Side-chain substitutions in a nanobody against an AbrB family regulator

The target was an AbrB family transcriptional regulator from Priestia, with the sequence: MKSKGIIRRVDELGRVALPIEIRRIFNVKEKAPVKIHINENEDRIILKKNRHLLECMITGEISLQNRLYSGGIVLSTRGAEILFHALKNN

The starting binder, a nanobody numbered sequentially along its chain, was: EVQLVESGGGLVQPGGSLTLSCAASGFTSSIIGSAWYRQAPGKKRELVAFIFSPGVIYYMDSVKGRFTISRDNAKNSVYLQMNSLRAEDTAVYYCAAYVSYALRNSWGQGTLVTVSS

Modelled complex:
């Protein structure tokens, strides 16, 4: 964000914290997916906000309101209602 | 990876019947459910039916009582029996597999069903 950048250290588990200022600017929330690119020619590691919204497994809807459930299942509100109704009636 | 191949589409008169088949191969143990979707020209793809187990089945309202989804686990195949077909059922039909721990469904290439006099 500043021309000098912000220094962070990689820990023993290979993690680096994103500064809160950067997270606020890009609206990157807890558990948000980020894509990591490498530009070896310029000695850069590039973090891109994942622009691909998660698609509902049932309806195909793409929305910020979709929720990620255990097992990697992504559902919109409508998709969750359809699936829940099918599960409840049996 | 899961691969899906649809078959059974064709031209049929109104009131006729067709059976669509979807054969799954690859890592089929990861499949938690199967579905049929359809897409008519110029329209959004829509869910027709899904099956997670014999007791967890869904049909869209316009096909209830006419279409039956079923699964043969021994053949890793899913079927859609389509009876009393109408012109509005004309579409490309896609088989989909719901796969555990995957963010995207597996899809077949589609099979065309045309209902016309």
């Amino acid at each position: 964000m500043k021309s000098k950048g912000i220094i962070r250290r990689v820990d023993e588990l290979g993690r680096v914290a994103l500064p809160i200022e950067i997270r606020r600017i890009f609206n990157v929330k807890e558990k948000a997916p980020v894509k990591i690119h490498i530009n070896e020619n310029e000695d850069r590691i590039i973090l891109k906000k994942n622009r691909h919204l998660l698609e509902c497994m049932i309806t195909g809807e793409i929305s910020l309101q979709n929720r990620l459930y255990s097992g990697g299942i992504v559902l919109s509100t409508r998709g969750a209602e359809i699936l829940f109704h099918a599960l409840k009636n049996n | 990876e899961v691969q899906l191949v649809e078959s059974g589409g064709g031209l049929v008169q109104p009131g006729g019947s067709l059976t669509l088949s979807c054969a799954a191969s690859g890592f089929t143990s990861s499949i938690i459910g199967s579905a049929w979707y359809r897409q008519a020209p110029g329209k959004k793809r829509e869910l027709v039916a899904f099956i997670f187990s014999p007791g967890v089945i869904y049909y869209m309202d316009s096909v209830k009582g006419r279409f039956t989804i079923s699964r043969d686990n021994a053949k890793n195949s899913v079927y859609l029996q389509m009876n009393s077909l109408r012109a509005e059922d004309t579409a490309v039909y896609y088989c989909a597999a719901y796969v555990s721990y995957a963010l995207r469904n597996s899809w077949g290439q589609g099979t065309l069903v045309t209902v016309s006099s």

All structures and changes in binding described here were computed predictions, and none was checked by experiment.

Step 1 introduced F52L, Y58F and Y98R into the starting binder, and the predicted effect on binding was negative. Binder F52 and Y58, in CDR2, had rested on target M57, I58 and L83 and on target I82, respectively, while Y98 in CDR3 had covered target M57 and I58. The variant could not be placed reliably on the target, and no single mutation could be blamed. The starting design remained the incumbent, the best design so far.

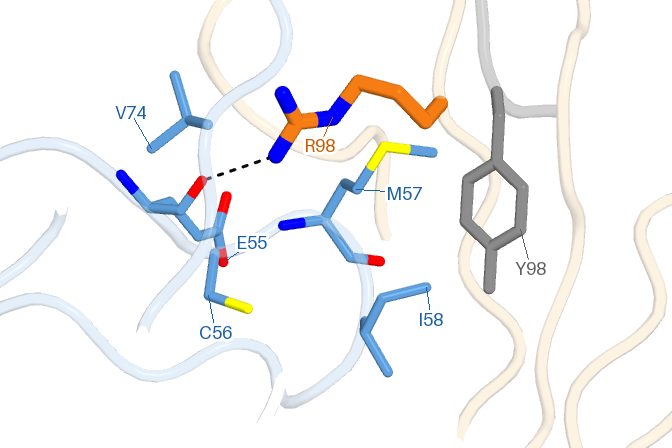
Binder mutation Y98R near target E55, M57 and I58, with the old side chain in gray, the new one in orange and target residues in blue. Here and below, any dashes link polar atoms that lie close in one sampled model; only those that persist from model to model count as bonds in the text.

In step 2, the CDR3 mutation S100P had a positive predicted effect and was carried forward. The serine had only grazed target G71, whereas the proline lay against target G72. Binder Y101 also gained packing and a backbone-to-backbone hydrogen bond with that glycine, although binder F52 lost contact with target M57. Proline restricts the backbone, and it may have held the loop in a shape suited to pairing with the target strand.

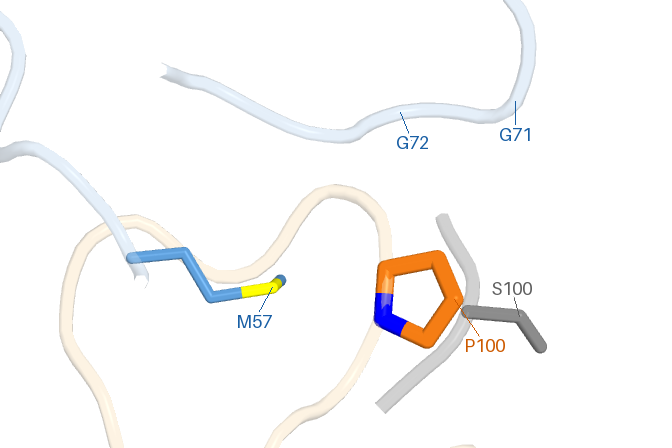
Binder mutation S100P with target M57, G71 and G72.

Step 3 combined G33K, F52L and Y101D; the predicted effect was positive, and all three entered the incumbent. In CDR1, K33 formed a hydrogen bond to the backbone of target M57, where glycine had made no lasting contact. Binder L52 only brushed the surface, and D101 gave up the tyrosine's hold on target G71 and G72. The binder also shifted, bringing its Y37 against target T59 and its Y98 into a hydrogen bond with the backbone of target G72. The new contacts may have outweighed the losses, but the mutations' separate contributions were unresolved.

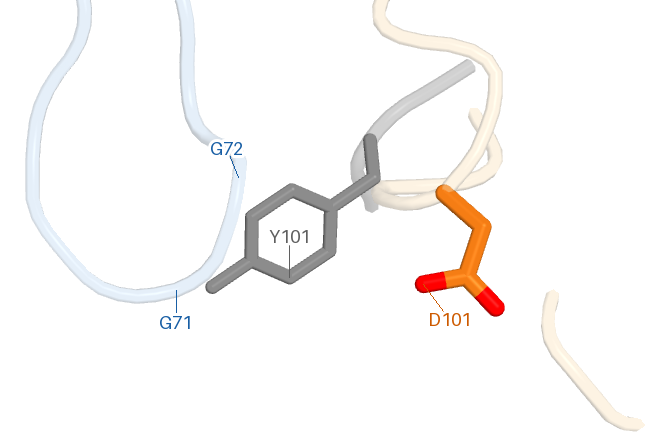
Binder mutation Y101D beside target G71 and G72.

K33L, tested alone in step 4, had a negative predicted effect, so the lysine stayed. Leucine packed against target M57 but could not donate a side-chain hydrogen bond to its backbone, and binder N105 lost its own bond to that residue. This suggested that polar contact from binder position 33 was worth more than nonpolar packing alone.

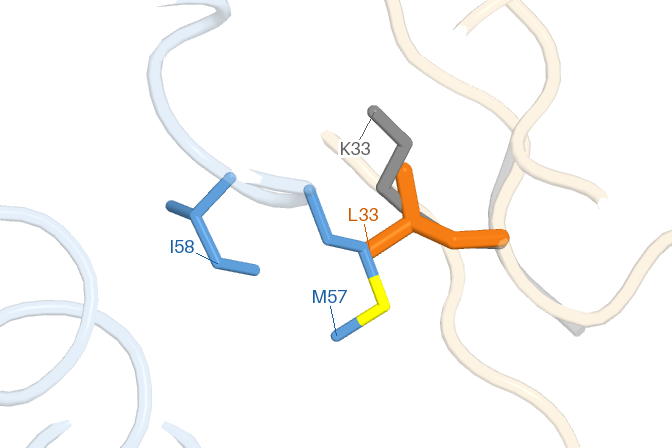
Binder mutation K33L next to target M57 and I58.

For L52Y, P100T and N105R in step 5, the predicted effect was strongly negative. In the incumbent, N105 of CDR3 was hydrogen-bonded to target E55 and to the backbone of target C56 and M57, while binder P100 lay on target G72. No dependable complex emerged for the variant. A long arginine may have been unable to replace the compact asparagine, though the other mutations could also have contributed.

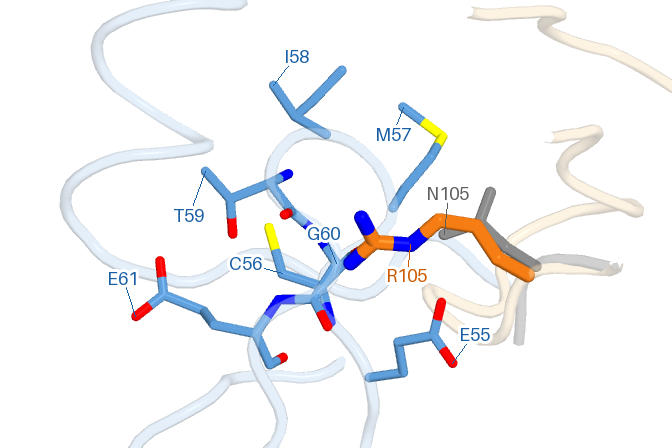
Binder mutation N105R, overlaid on the incumbent's pose, with target E55, C56 and M57.

Step 6 made I32Y, K33W and N105Y, also with a strongly negative predicted effect. All three original binder residues had contacted target M57, the isoleucine by packing and the others through its backbone. The variant's binding mode was uncertain, so crowding of this segment by aromatic rings was only a plausible explanation.

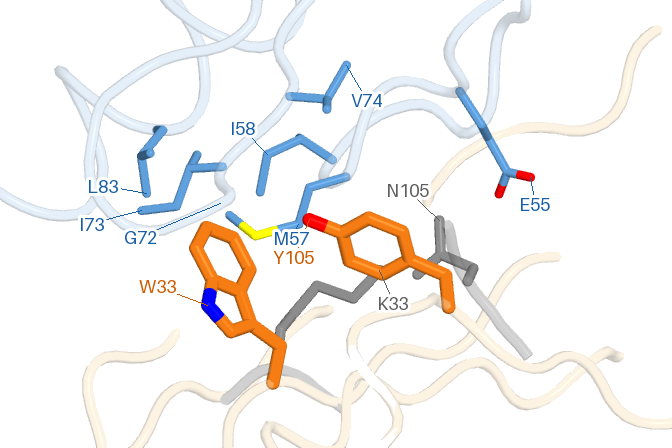
Binder mutations N105Y and K33W, overlaid on the incumbent's pose, with target E55, M57, I58 and I73.

The predicted effect of I32L, Y98V and P100L in step 7 was negative. Binder V98 still touched target M57 but lacked the hydrogen bonds that tyrosine had made to the backbone of target G72 and V74. Neither new leucine kept a stable contact, leaving the binder with less packing on target M57 and G72. The loss was consistent with a need for both reach and a polar tip at binder position 98, without isolating that position.

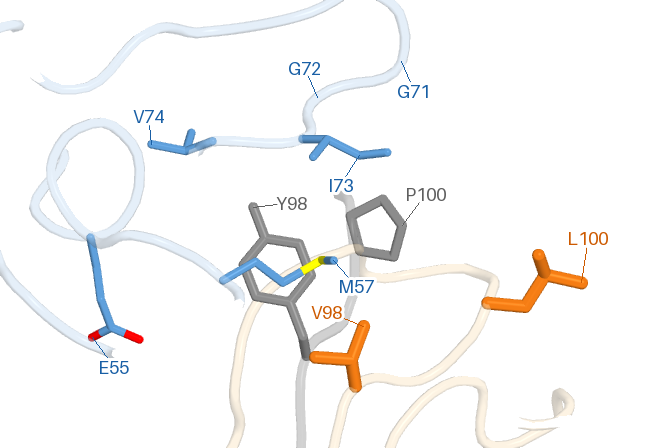
Binder mutations Y98V and P100L with target M57, G72 and V74.

Step 8 tested K33N, Y98R and P100E, which together had a negative predicted effect. Binder N33 packed on target M57 without the lysine's hydrogen bond, and binder E100 found no steady partner. The arginine bonded to the backbone of target E55 instead of target G72 and V74. Binder L103 gained contacts with target L54 and E55, but these apparently did not compensate.

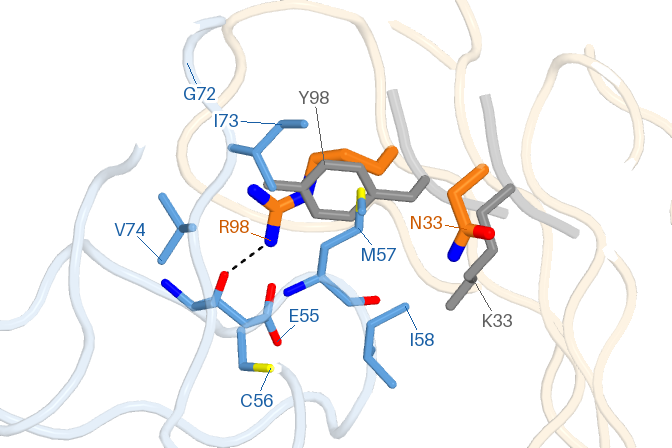
Binder mutations Y98R and K33N with target E55, M57, G72 and V74.

In step 9, L52H and R104Y produced a strongly negative predicted effect, leaving the step 3 design as incumbent. Binder L52 had made only glancing contact with target L83 and L87, and binder R104 had leaned on target E55. Removing a positive charge beside that glutamate may have mattered, but the variant gave no reliable complex from which to judge.

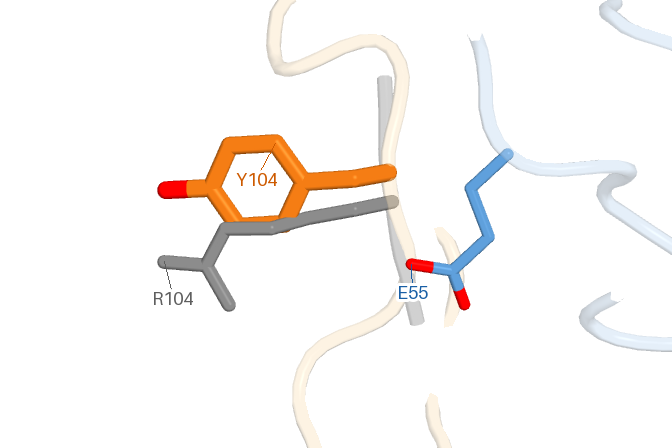
Binder mutation R104Y beside target E55.

Step 10 paired S34T with D101Y, and the predicted effect was positive, making this variant the incumbent. Binder T34, like the serine before it, had no persistent target contact. The restored tyrosine covered target G71 and G72 and paired its backbone with the latter, which the aspartate had not done. Binder I32 and K33 gained packing on target I73 and M57, respectively, while binder P100 and L103 eased away from target G72. Glycines leave the backbone exposed to a flat ring, which may explain the gain, although an indirect contribution from T34 could not be excluded.

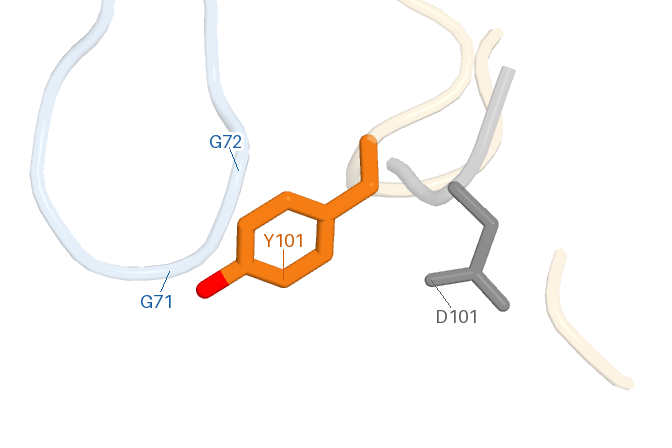
Binder mutation D101Y with target G71 and G72.

Y98R, P100S and L103Q followed in step 11, with a strongly negative predicted effect. Binder L103 had occupied a hydrophobic patch formed by target L54, L68 and V74, and binder Y98 had linked target M57 to the target strand from G72 to V74. The variant had no trustworthy placement. Putting charged or polar groups at both sites probably suited these surfaces poorly.

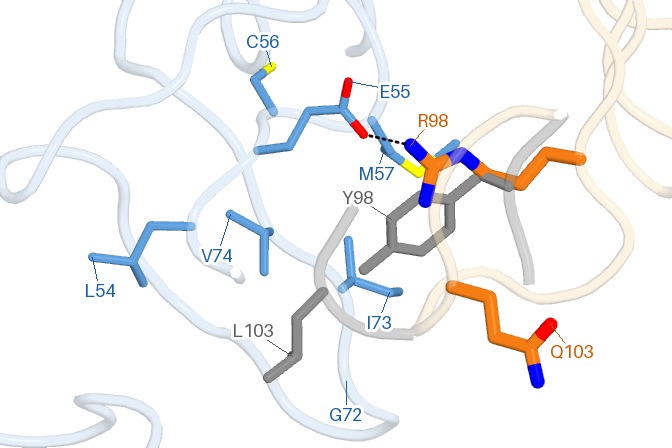
Binder mutations Y98R and L103Q with target L54, M57, I73 and V74.

Step 12 combined Y98R with Y101G, and the predicted effect was again strongly negative. As in step 8, the arginine traded the tyrosine's bonds to the target strand for one to the backbone of target E55. Binder G101 scarcely reached target G71 and G72, and binder L103 came away from target L68 and V74. Losing both tyrosines appeared to loosen much of CDR3.

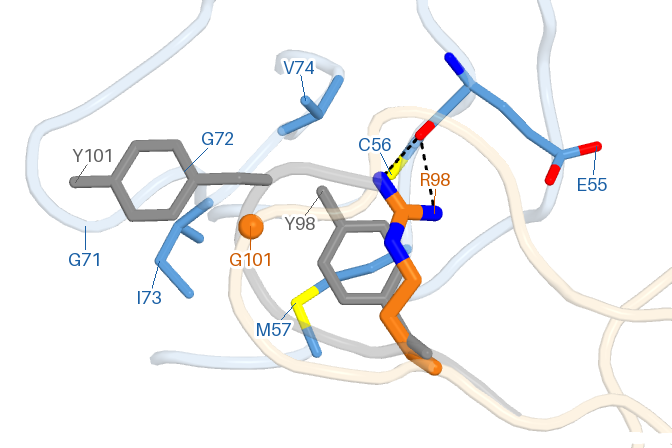
Binder mutations Y98R and Y101G with target E55, M57, G71 and G72.

With V56L and L103K in step 13, the predicted effect was negative. In CDR2, L56 kept the valine's contacts with target A86, L87 and N90. Binder K103 still lay against target L68 and V74 but lost target L54 and the backbone pairing with target E55. A charge on this hydrophobic patch seemed the likelier cause, though the two mutations were not separated.

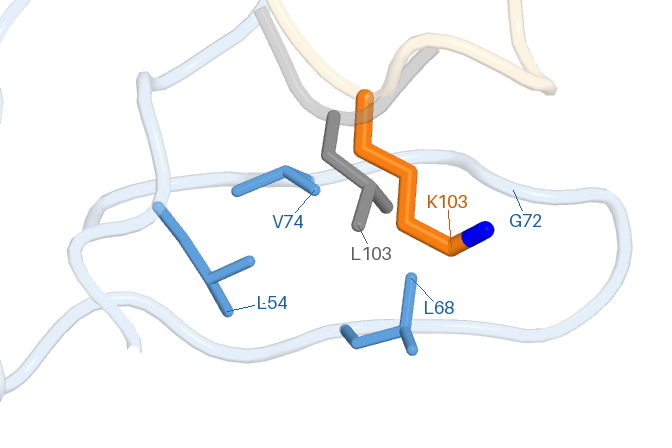
Binder mutation L103K among target L54, L68 and V74.

Step 14 tested L103I alone and gave a negative predicted effect. Isoleucine only skimmed target L54, L68 and V74, and the backbone hydrogen bond to target E55 disappeared. Because the two side chains are equal in size and similarly hydrophobic, shape was the probable reason: isoleucine branches closer to the backbone and may have fitted the patch less well.

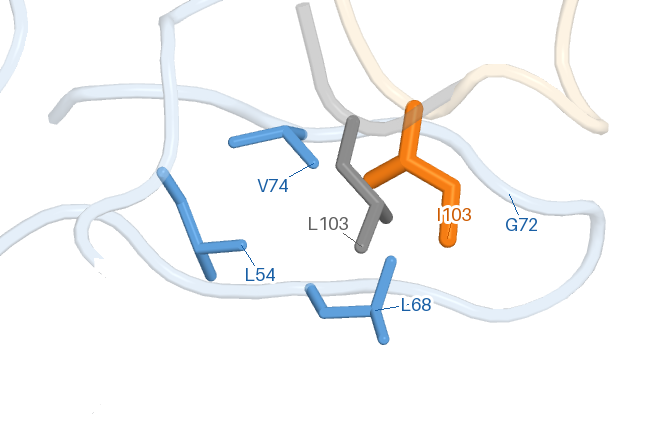
Binder mutation L103I with target L54, L68, G72 and V74.

The single mutation N105R, in step 15, had a strongly negative predicted effect. The asparagine had packed against target E55 and hydrogen-bonded to both that residue and the backbone of target C56. With arginine, no credible bound arrangement was obtained, despite a charge opposite to the glutamate's. Close hydrogen-bond geometry therefore seemed more important here than charge, and this mutation may have been enough to explain step 5.

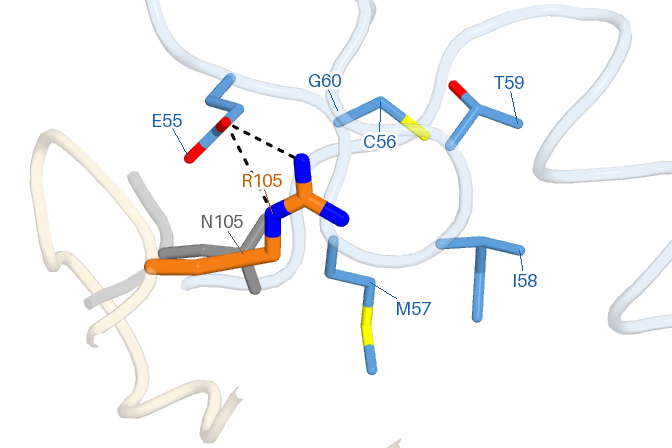
Binder mutation N105R along target residues E55 to G60.

In step 16, the predicted effect of V56Q was roughly neutral, and the incumbent was retained. Glutamine kept contact with target L87 and N90 but lost target A86, while binder L52 gained packing on target L83. This site near the end of the target helix appeared to tolerate a longer, polar side chain.

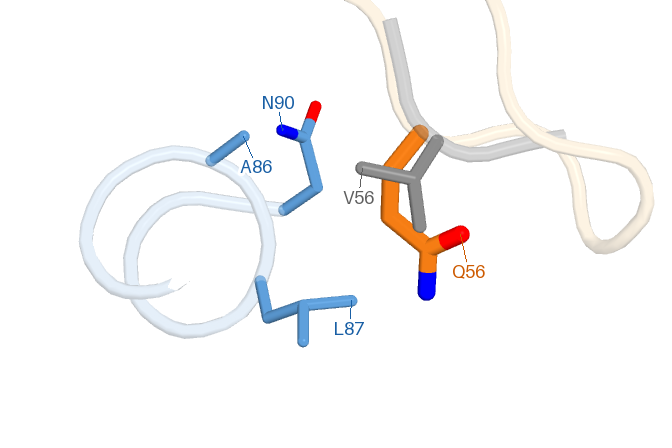
Binder mutation V56Q with target A86, L87 and N90.

The best design overall was that of step 10, which carried G33K, S34T, F52L and S100P, with binder position 101 back at tyrosine. Its predicted binding was far better than that of the start, and its interface was modelled with moderate confidence. Its sequence was: EVQLVESGGGLVQPGGSLTLSCAASGFTSSIIKTAWYRQAPGKKRELVAFILSPGVIYYMDSVKGRFTISRDNAKNSVYLQMNSLRAEDTAVYYCAAYVPYALRNSWGQGTLVTVSS

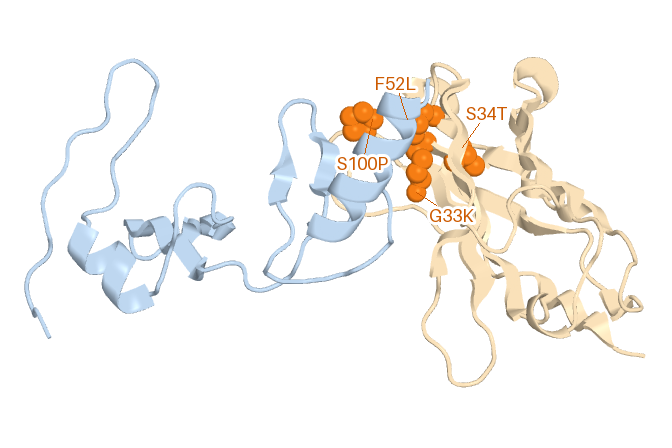
The final complex, with the target in pale blue, the binder in pale orange and side chains that differ from the start as orange spheres.

Overall, the predictions favored a binder that hydrogen-bonded to exposed backbone in the target's E55 to I58 loop and G72 to V74 strand while covering the nonpolar side chains nearby. At the loop, they favored lysine at binder position 33 and a compact asparagine at 105, supported by framework Y37. Along the strand, the preferred binder had tyrosines at 98 and 101, although these were varied only alongside other mutations, with proline at 100 and a leucine at 103 filling the patch of target L54, L68 and V74. Binder L47, F50, V56 and Y58 supplied hydrophobic cover for the target helix, and position 56 also accepted glutamine. The predictions argued most directly against leucine at binder position 33, isoleucine at 103 and arginine at 105. They also disfavored combinations that replaced binder Y98, made position 103 polar or charged, or added bulky rings beside the target loop.